Fitting an antibody to a Bacillaceae nucleotidyltransferase

This site on a Bacillaceae nucleotidyltransferase mixes charged helical surfaces with a loop containing glycines and phenylalanines. A binder has to cover the nonpolar patches while finding partners for any charges and backbone groups it buries. All structures and binding effects here are computed, so they are plausible estimates and not measurements.

Target: MRDAPELKRIREEAKQVLLEGPDLWSESVIREKRYFITDLLEDFIGCSSRDEGIFIAGSLAERTGDFILRTNKCWSGSSKWLLRALKRHDPTIAGQFSDAFDRYYRNGEKESVIQLVDEAMVPHGGRLFEGFSIGKDT

Starting antibody Fv: VH: EVQLLESGPGLVKPSQTLSLTCTVSGGSISSDGDLWSWIRQHPGKGLEWIGYIDSTGRTDYNPSLKSRVAMSVDTSKNQFSLTLSSVTAADTAVYYCARSEGGGNWFDIWGQGTLVTVSS VL: DIQMTQSPSSLSASVGDRVTIACRASQSITGYLNWYQQKPGKAPKLLIYATSYLQSGVPSRFSGSGSGTDFTLTISSVRPEDFATYFCQQFYSLPLTFGQGTKVDIK

In silico complex, binder last:
Amino acid sequence: MRDAPELKRIREEAKQVLLEGPDLWSESVIREKRYFITDLLEDFIGCSSRDEGIFIAGSLAERTGDFILRTNKCWSGSSKWLLRALKRHDPTIAGQFSDAFDRYYRNGEKESVIQLVDEAMVPHGGRLFEGFSIGKDT
Amino acid sequence: EVQLLESGPGLVKPSQTLSLTCTVSGGSISSDGDLWSWIRQHPGKGLEWIGYIDSTGRTDYNPSLKSRVAMSVDTSKNQFSLTLSSVTAADTAVYYCARSEGGGNWFDIWGQGTLVTVSS
Amino acid sequence: DIQMTQSPSSLSASVGDRVTIACRASQSITGYLNWYQQKPGKAPKLLIYATSYLQSGVPSRFSGSGSGTDFTLTISSVRPEDFATYFCQQFYSLPLTFGQGTKVDIK
């Protein structure tokens, strides 16, 4: 492919957008995400049905991964692209994800998932306790 | 800059109701997601969290006090309030109001505190 | 309720000393711990939130570390203005609870 000046400029502009990352979530959006993650986490903790727990765990993985990436100004993704985005951001966190959810899916062990979700929210105020209402500030 | 100021009677007789008001200035009590707390400090016993209220009036209380405590918010006056019923000498403390910005569960702004003495 | 225990109850230090204050939770609280400074006759002031994050305006000589049940506040080189009582506070679950305090006296 020939390297035309306009194509080179477009390529460099796209690279800069990817390097800069997305806009950070507002405090209101972060609180909304903490609300929904907390709600899912409480369902997961209280869940006695393994089949239901499997579906809740899937939602926790997606929302927690997205939360980690977006609160660190990183582009997110879904499915395999979520894991790839986590690896690009922090290989240690990505390994913790794989280990935690593998333990749950293989053995029903909830504690590593709970700890991972709780750790993601620590710098943002932790679980959102009862009584909060989330407005439409999007 | 946001400031908090406690007001209310400094002396309350046993079995009566303690009532305090916190006035918010330099900011709005209706700020999205902020939590407004009462915290008290007993002589020689440290700090005790009493409860939270948000701008819509939703509350969480310390279970040790829940049967005696009520909190309210008046957004038109930029104030929130505490009542503690059936007080005893054990309720003697310095009472602080405090803010948790965005519901972060750390108290980033405190009032100056007001001493409430329960004495017959 | 999660109980928070601080040690020591009090200590004395010379200007320039490294000061370390411990806080222990009765159960794991992950990293859900804050530190406050309180000077005589004044309200507490937030120093550190979420274990290790310095609140705006807090000098860099203050630092926090720990996880699980064991947490530490460190003053790398204590100054005369650091004479105060220090409190830890957990926010892992309600009710929010505080340590009993550590008084730091400066010689």

Numbering is sequential along each chain. Antibody residues are marked VH or VL, and unmarked residues are the target's. Each mutant is built from the running best and compared with it, beginning with the starting design.

Problem. What follows from VH G33→W / VL F91→L?

Solution. The modelled interface deteriorates sharply, and no reliable binding mode emerges. VH G33 in CDR-H1 only grazes R31 and F132, while VL F91 in CDR-L3 rests on G125. Tryptophan may crowd the former site, or leucine may fit the latter poorly; this pair cannot tell us which.

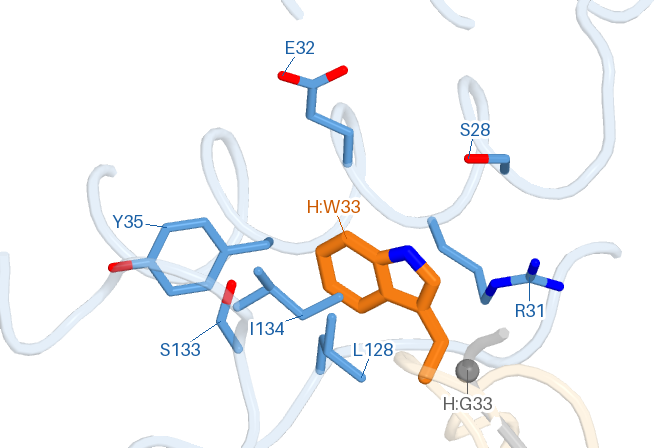
VH G33→W near R31, Y35 and S133, with the old side chain gray, the new one orange and target residues blue. Dashes in these pictures mark polar contacts in a single prediction; the discussion ignores those that don't recur across predictions.

Problem. How does VH G104→A / VL F91→V fare?

Solution. Again the modelled interface deteriorates badly, leaving the placement uncertain. VH G104 in CDR-H3 originally just brushes G125, the glycine beneath VL F91. Alanine restricts the loop and valine removes an aromatic face, so either could be responsible.

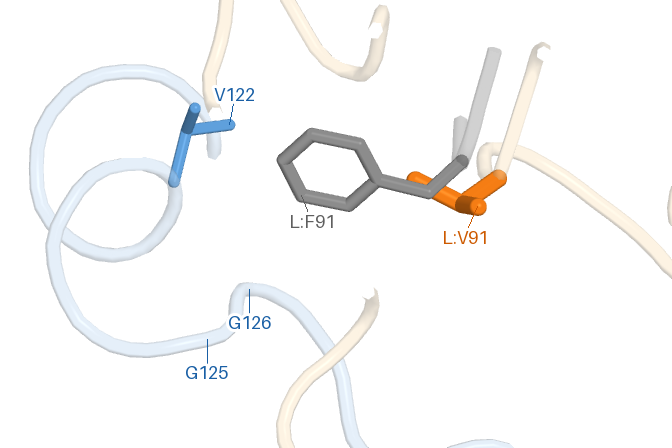
VL F91→V beside V122, G125 and G126.

Problem. What does VL A50→S do in CDR-L2?

Solution. The modelled interface is essentially unchanged, and alanine stays. Serine keeps the packing against V122 and adds a hydrogen bond to its backbone. That bond may only repay the cost of taking a hydroxyl out of water.

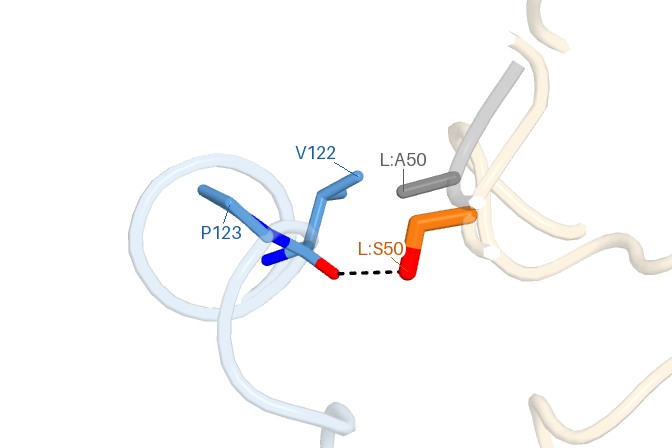
VL A50→S beside V122 and P123.

Problem. What happens with VH D54→H in CDR-H2?

Solution. The modelled interface deteriorates greatly, with no dependable docking. The aspartate makes only glancing contact with G131 and F132, which does not explain so large an effect.

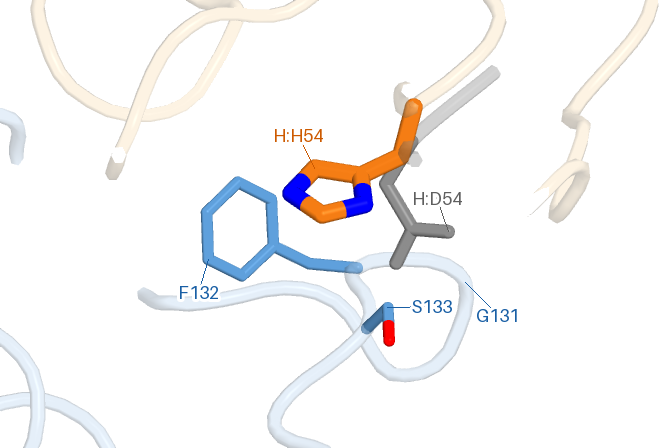
VH D54→H near G131, F132 and S133.

Problem. What about VL F91→L alone?

Solution. It is enough to make the modelled interface deteriorate severely and the binding mode become uncertain. G125 has no side chain, so a flat ring can lie close against its backbone. Branched leucine and valine probably cannot match that fit, which could account for both earlier paired mutants.

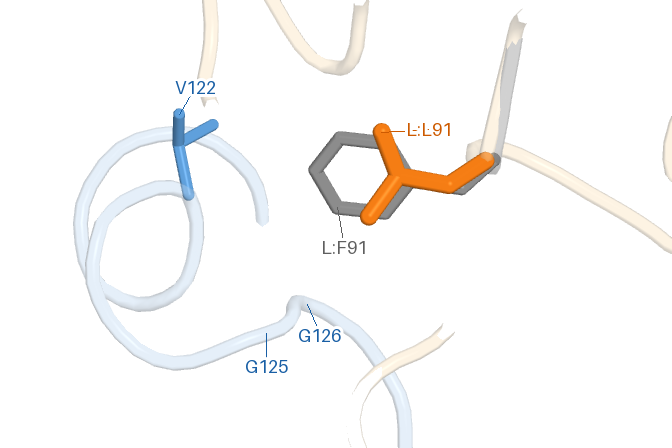
VL F91→L overlaid on the earlier design's pose, beside V122, G125 and G126.

Problem. What results from VH N105→Y / VL L94→Y?

Solution. A steep deterioration leaves the modelled interface without a trustworthy arrangement. Both original residues pack against F129, and VH N105 in CDR-H3 also hydrogen-bonds to the G125 backbone. The tyrosines may overfill this space or sacrifice that bond, but their effects cannot be separated.

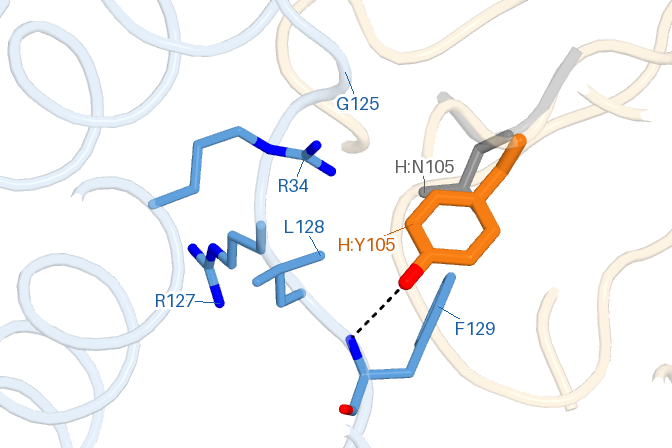
VH N105→Y among R34, G125, R127 and F129.

Problem. How does VL T30→V affect CDR-L1?

Solution. The modelled interface improves, and this mutant becomes the running best. Threonine lies against E119; valine, similar in shape but nonpolar, touches D118 as well. An unfavorable approach between VH D60 and E130 also disappears. Broader packing and less repulsion may both contribute.

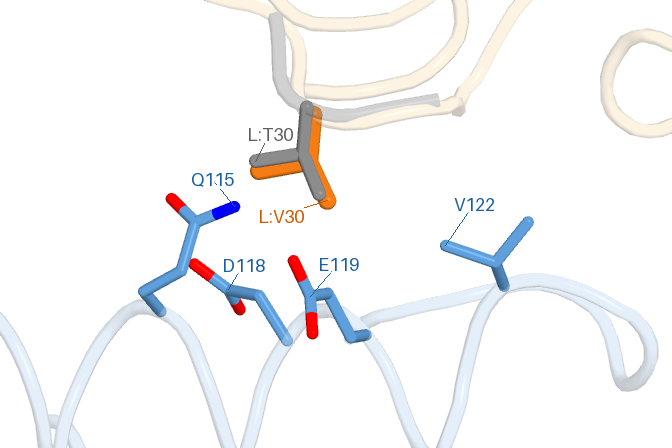
VL T30→V beside Q115, D118, E119 and V122.

Problem. With VL V30 in place, what does VL Y32→H do?

Solution. The modelled interface improves again, so histidine is carried forward. Tyrosine packs on D118, V122 and G126 and hydrogen-bonds to the D118 backbone. Histidine retains only the D118 and V122 packing, and VH R58 loses touch with S133. The smaller ring may sit more comfortably, though these losses do not explain the gain.

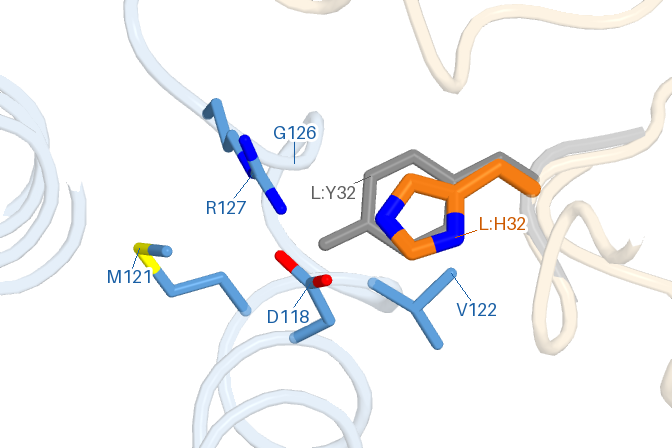
VL Y32→H near D118, V122, G126 and R127.

Problem. What does VH D54→H / VH G104→A bring to this background?

Solution. The modelled interface improves, and both mutations are kept. VH residue 54 has no consistent contact before or after, and alanine skims R34 and G125 as glycine does. Nearby, VH N105 gains a hydrogen bond to the R127 backbone, while VL V30 leaves D118. Alanine may steady CDR-H3, but neither mutation can be credited alone. Both appear in earlier setbacks, so context evidently matters.

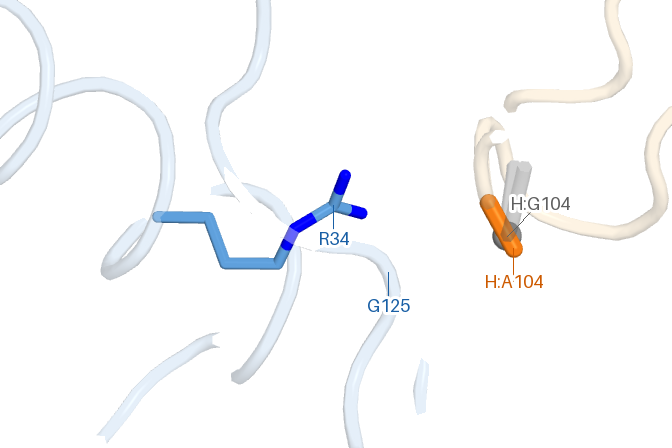
VH G104→A beside R34 and G125.

Problem. How does CDR-H2 respond to VH R58→Q?

Solution. The modelled interface holds about level, and arginine remains. Arginine packs against G131 and F132; glutamine keeps F132 and trades G131 for packing and a hydrogen bond with E130. The exchange appears roughly even, suggesting that a positive charge is dispensable here.

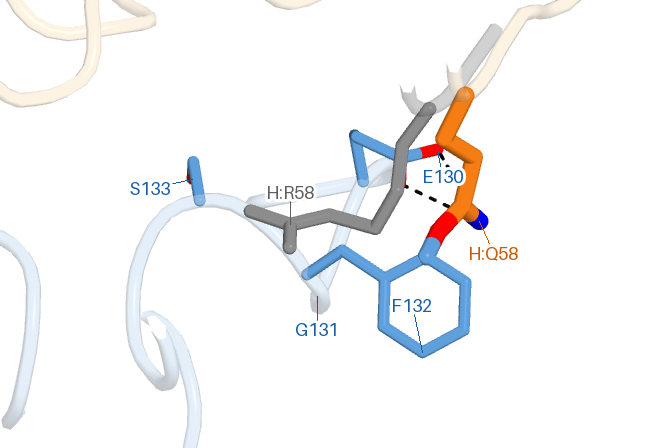
VH R58→Q near E130, G131, F132 and S133.

Problem. What is the effect of VL H32→L?

Solution. The modelled interface deteriorates markedly, so histidine stays. The antibody shifts: leucine keeps D118 but loses V122, and VL V30 comes away from E119. VH D32 drops its hydrogen bond to S28, and the VH G102 backbone switches from R31 to R34. New packing of VH D32 on R31 and VH H54 on F132 apparently fails to offset the looser hold of CDR-L1.

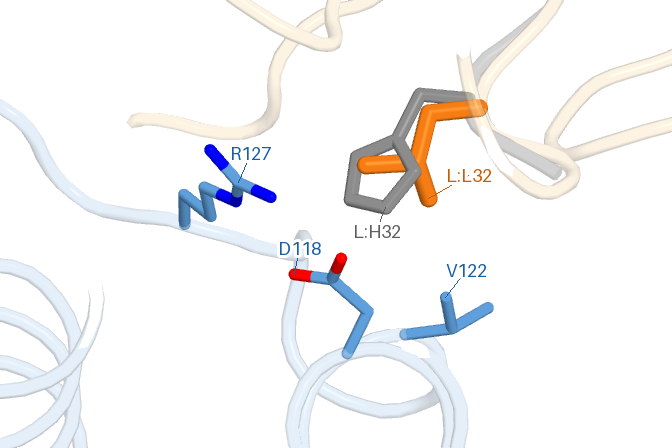
VL H32→L near D118, V122 and R127, with the old binder overlaid on the new pose.

Problem. What happens when the mutant is VL V30→T / VL H32→L?

Solution. Here the modelled interface improves, giving a new running best. Leucine packs on D118 and R127 in place of histidine's D118 and V122. Threonine exchanges valine's E119 contact for I114 and Q115, and hydrogen-bonds to D118. VH L35 and VH H54 meet F132, and VH G102 switches to R34, while VH D32 releases S28 and VH N105 releases F129.

Only VL position 30 separates this mutant from the previous one. Its hydroxyl plausibly anchors the arrangement that leucine needs, although valine is favored when the neighbor is tyrosine.

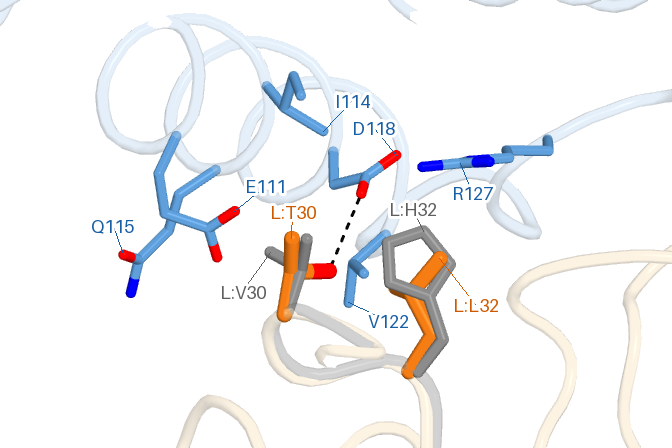
VL V30→T / VL H32→L near I114, Q115, D118 and R127, with the old binder overlaid on the new pose.

Problem. Where does VL T30→M / VL L32→Y lead?

Solution. The modelled interface deteriorates drastically and has no convincing placement, so neither mutation is kept. Methionine cannot reproduce threonine's bond to D118, and tyrosine may be too bulky where leucine meets D118 and R127. Tyrosine is tolerated in the starting design, so any such crowding would depend on its surroundings.

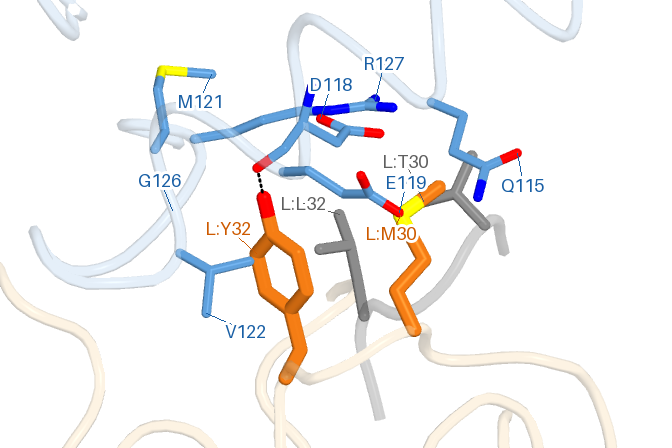
VL T30→M / VL L32→Y around Q115, D118, V122 and R127.

Problem. What does VL Y92→E / VL L94→I do in CDR-L3?

Solution. The modelled interface deteriorates heavily, with no clear binding mode, and the running best stands. VL Y92 packs against I45, I114 and R127, and its backbone hydrogen-bonds to R127. Glutamate would put charge against the isoleucines, while the branching of VL I94 could disturb leucine's fit on F129. Neither effect is isolated.

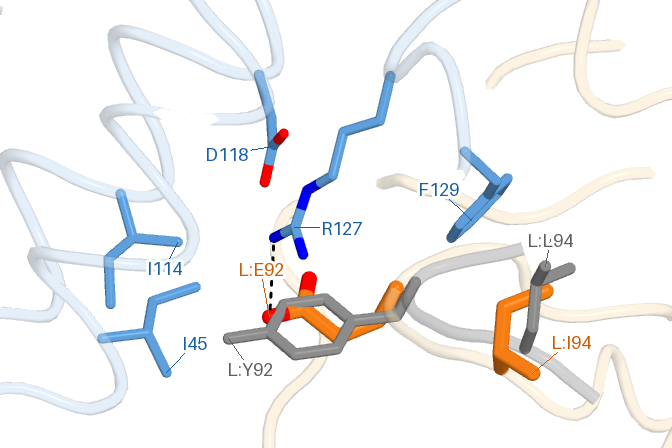
VL Y92→E / VL L94→I near I45, I114, R127 and F129.

The best design overall carries VH D54→H / VH G104→A / VL Y32→L, with VL T30 restored. Its modelled interface is confidently placed and much improved over the start.

Final sequence: VH: EVQLLESGPGLVKPSQTLSLTCTVSGGSISSDGDLWSWIRQHPGKGLEWIGYIHSTGRTDYNPSLKSRVAMSVDTSKNQFSLTLSSVTAADTAVYYCARSEGGANWFDIWGQGTLVTVSS VL: DIQMTQSPSSLSASVGDRVTIACRASQSITGLLNWYQQKPGKAPKLLIYATSYLQSGVPSRFSGSGSGTDFTLTISSVRPEDFATYFCQQFYSLPLTFGQGTKVDIK

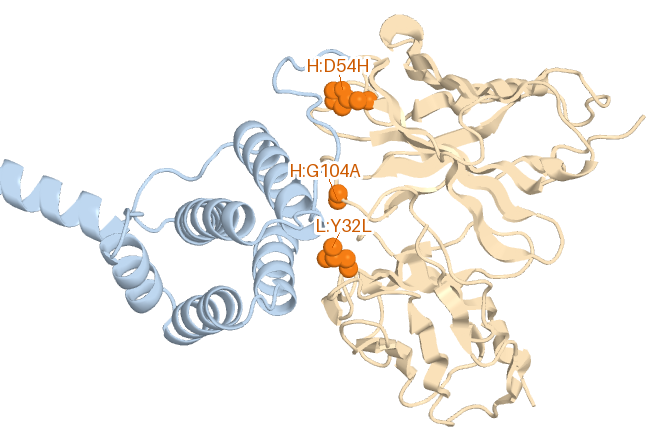
The final complex, with the target pale blue, the binder pale orange and side chains that differ from the start as orange spheres.

The predictions favor a flat aromatic at VL 91, which covers G125 in the starting design, and the hydroxyl-bearing VL T30 paired with nonpolar VL L32 around D118. They support keeping VL Y92 against I45 and I114, VL L94 against F129, and the small amide of VH N105 against the G125 and R127 backbone, though these are tested only in pairs. VH H54, which ends up on F132, and VH A104 are likewise favored together. The final model also has VH D32 salt-bridged to R31 and the CDR-H3 backbone bonded to R34.

Extra hydrogen bonds from VL 50 or VH 58 bring no clear predicted benefit. The models argue against branched replacements at VL 91, leucine at VL 32 beside valine at VL 30, paired bulky substitutions in CDR-L1 or around F129, and probably an acid at VL 92.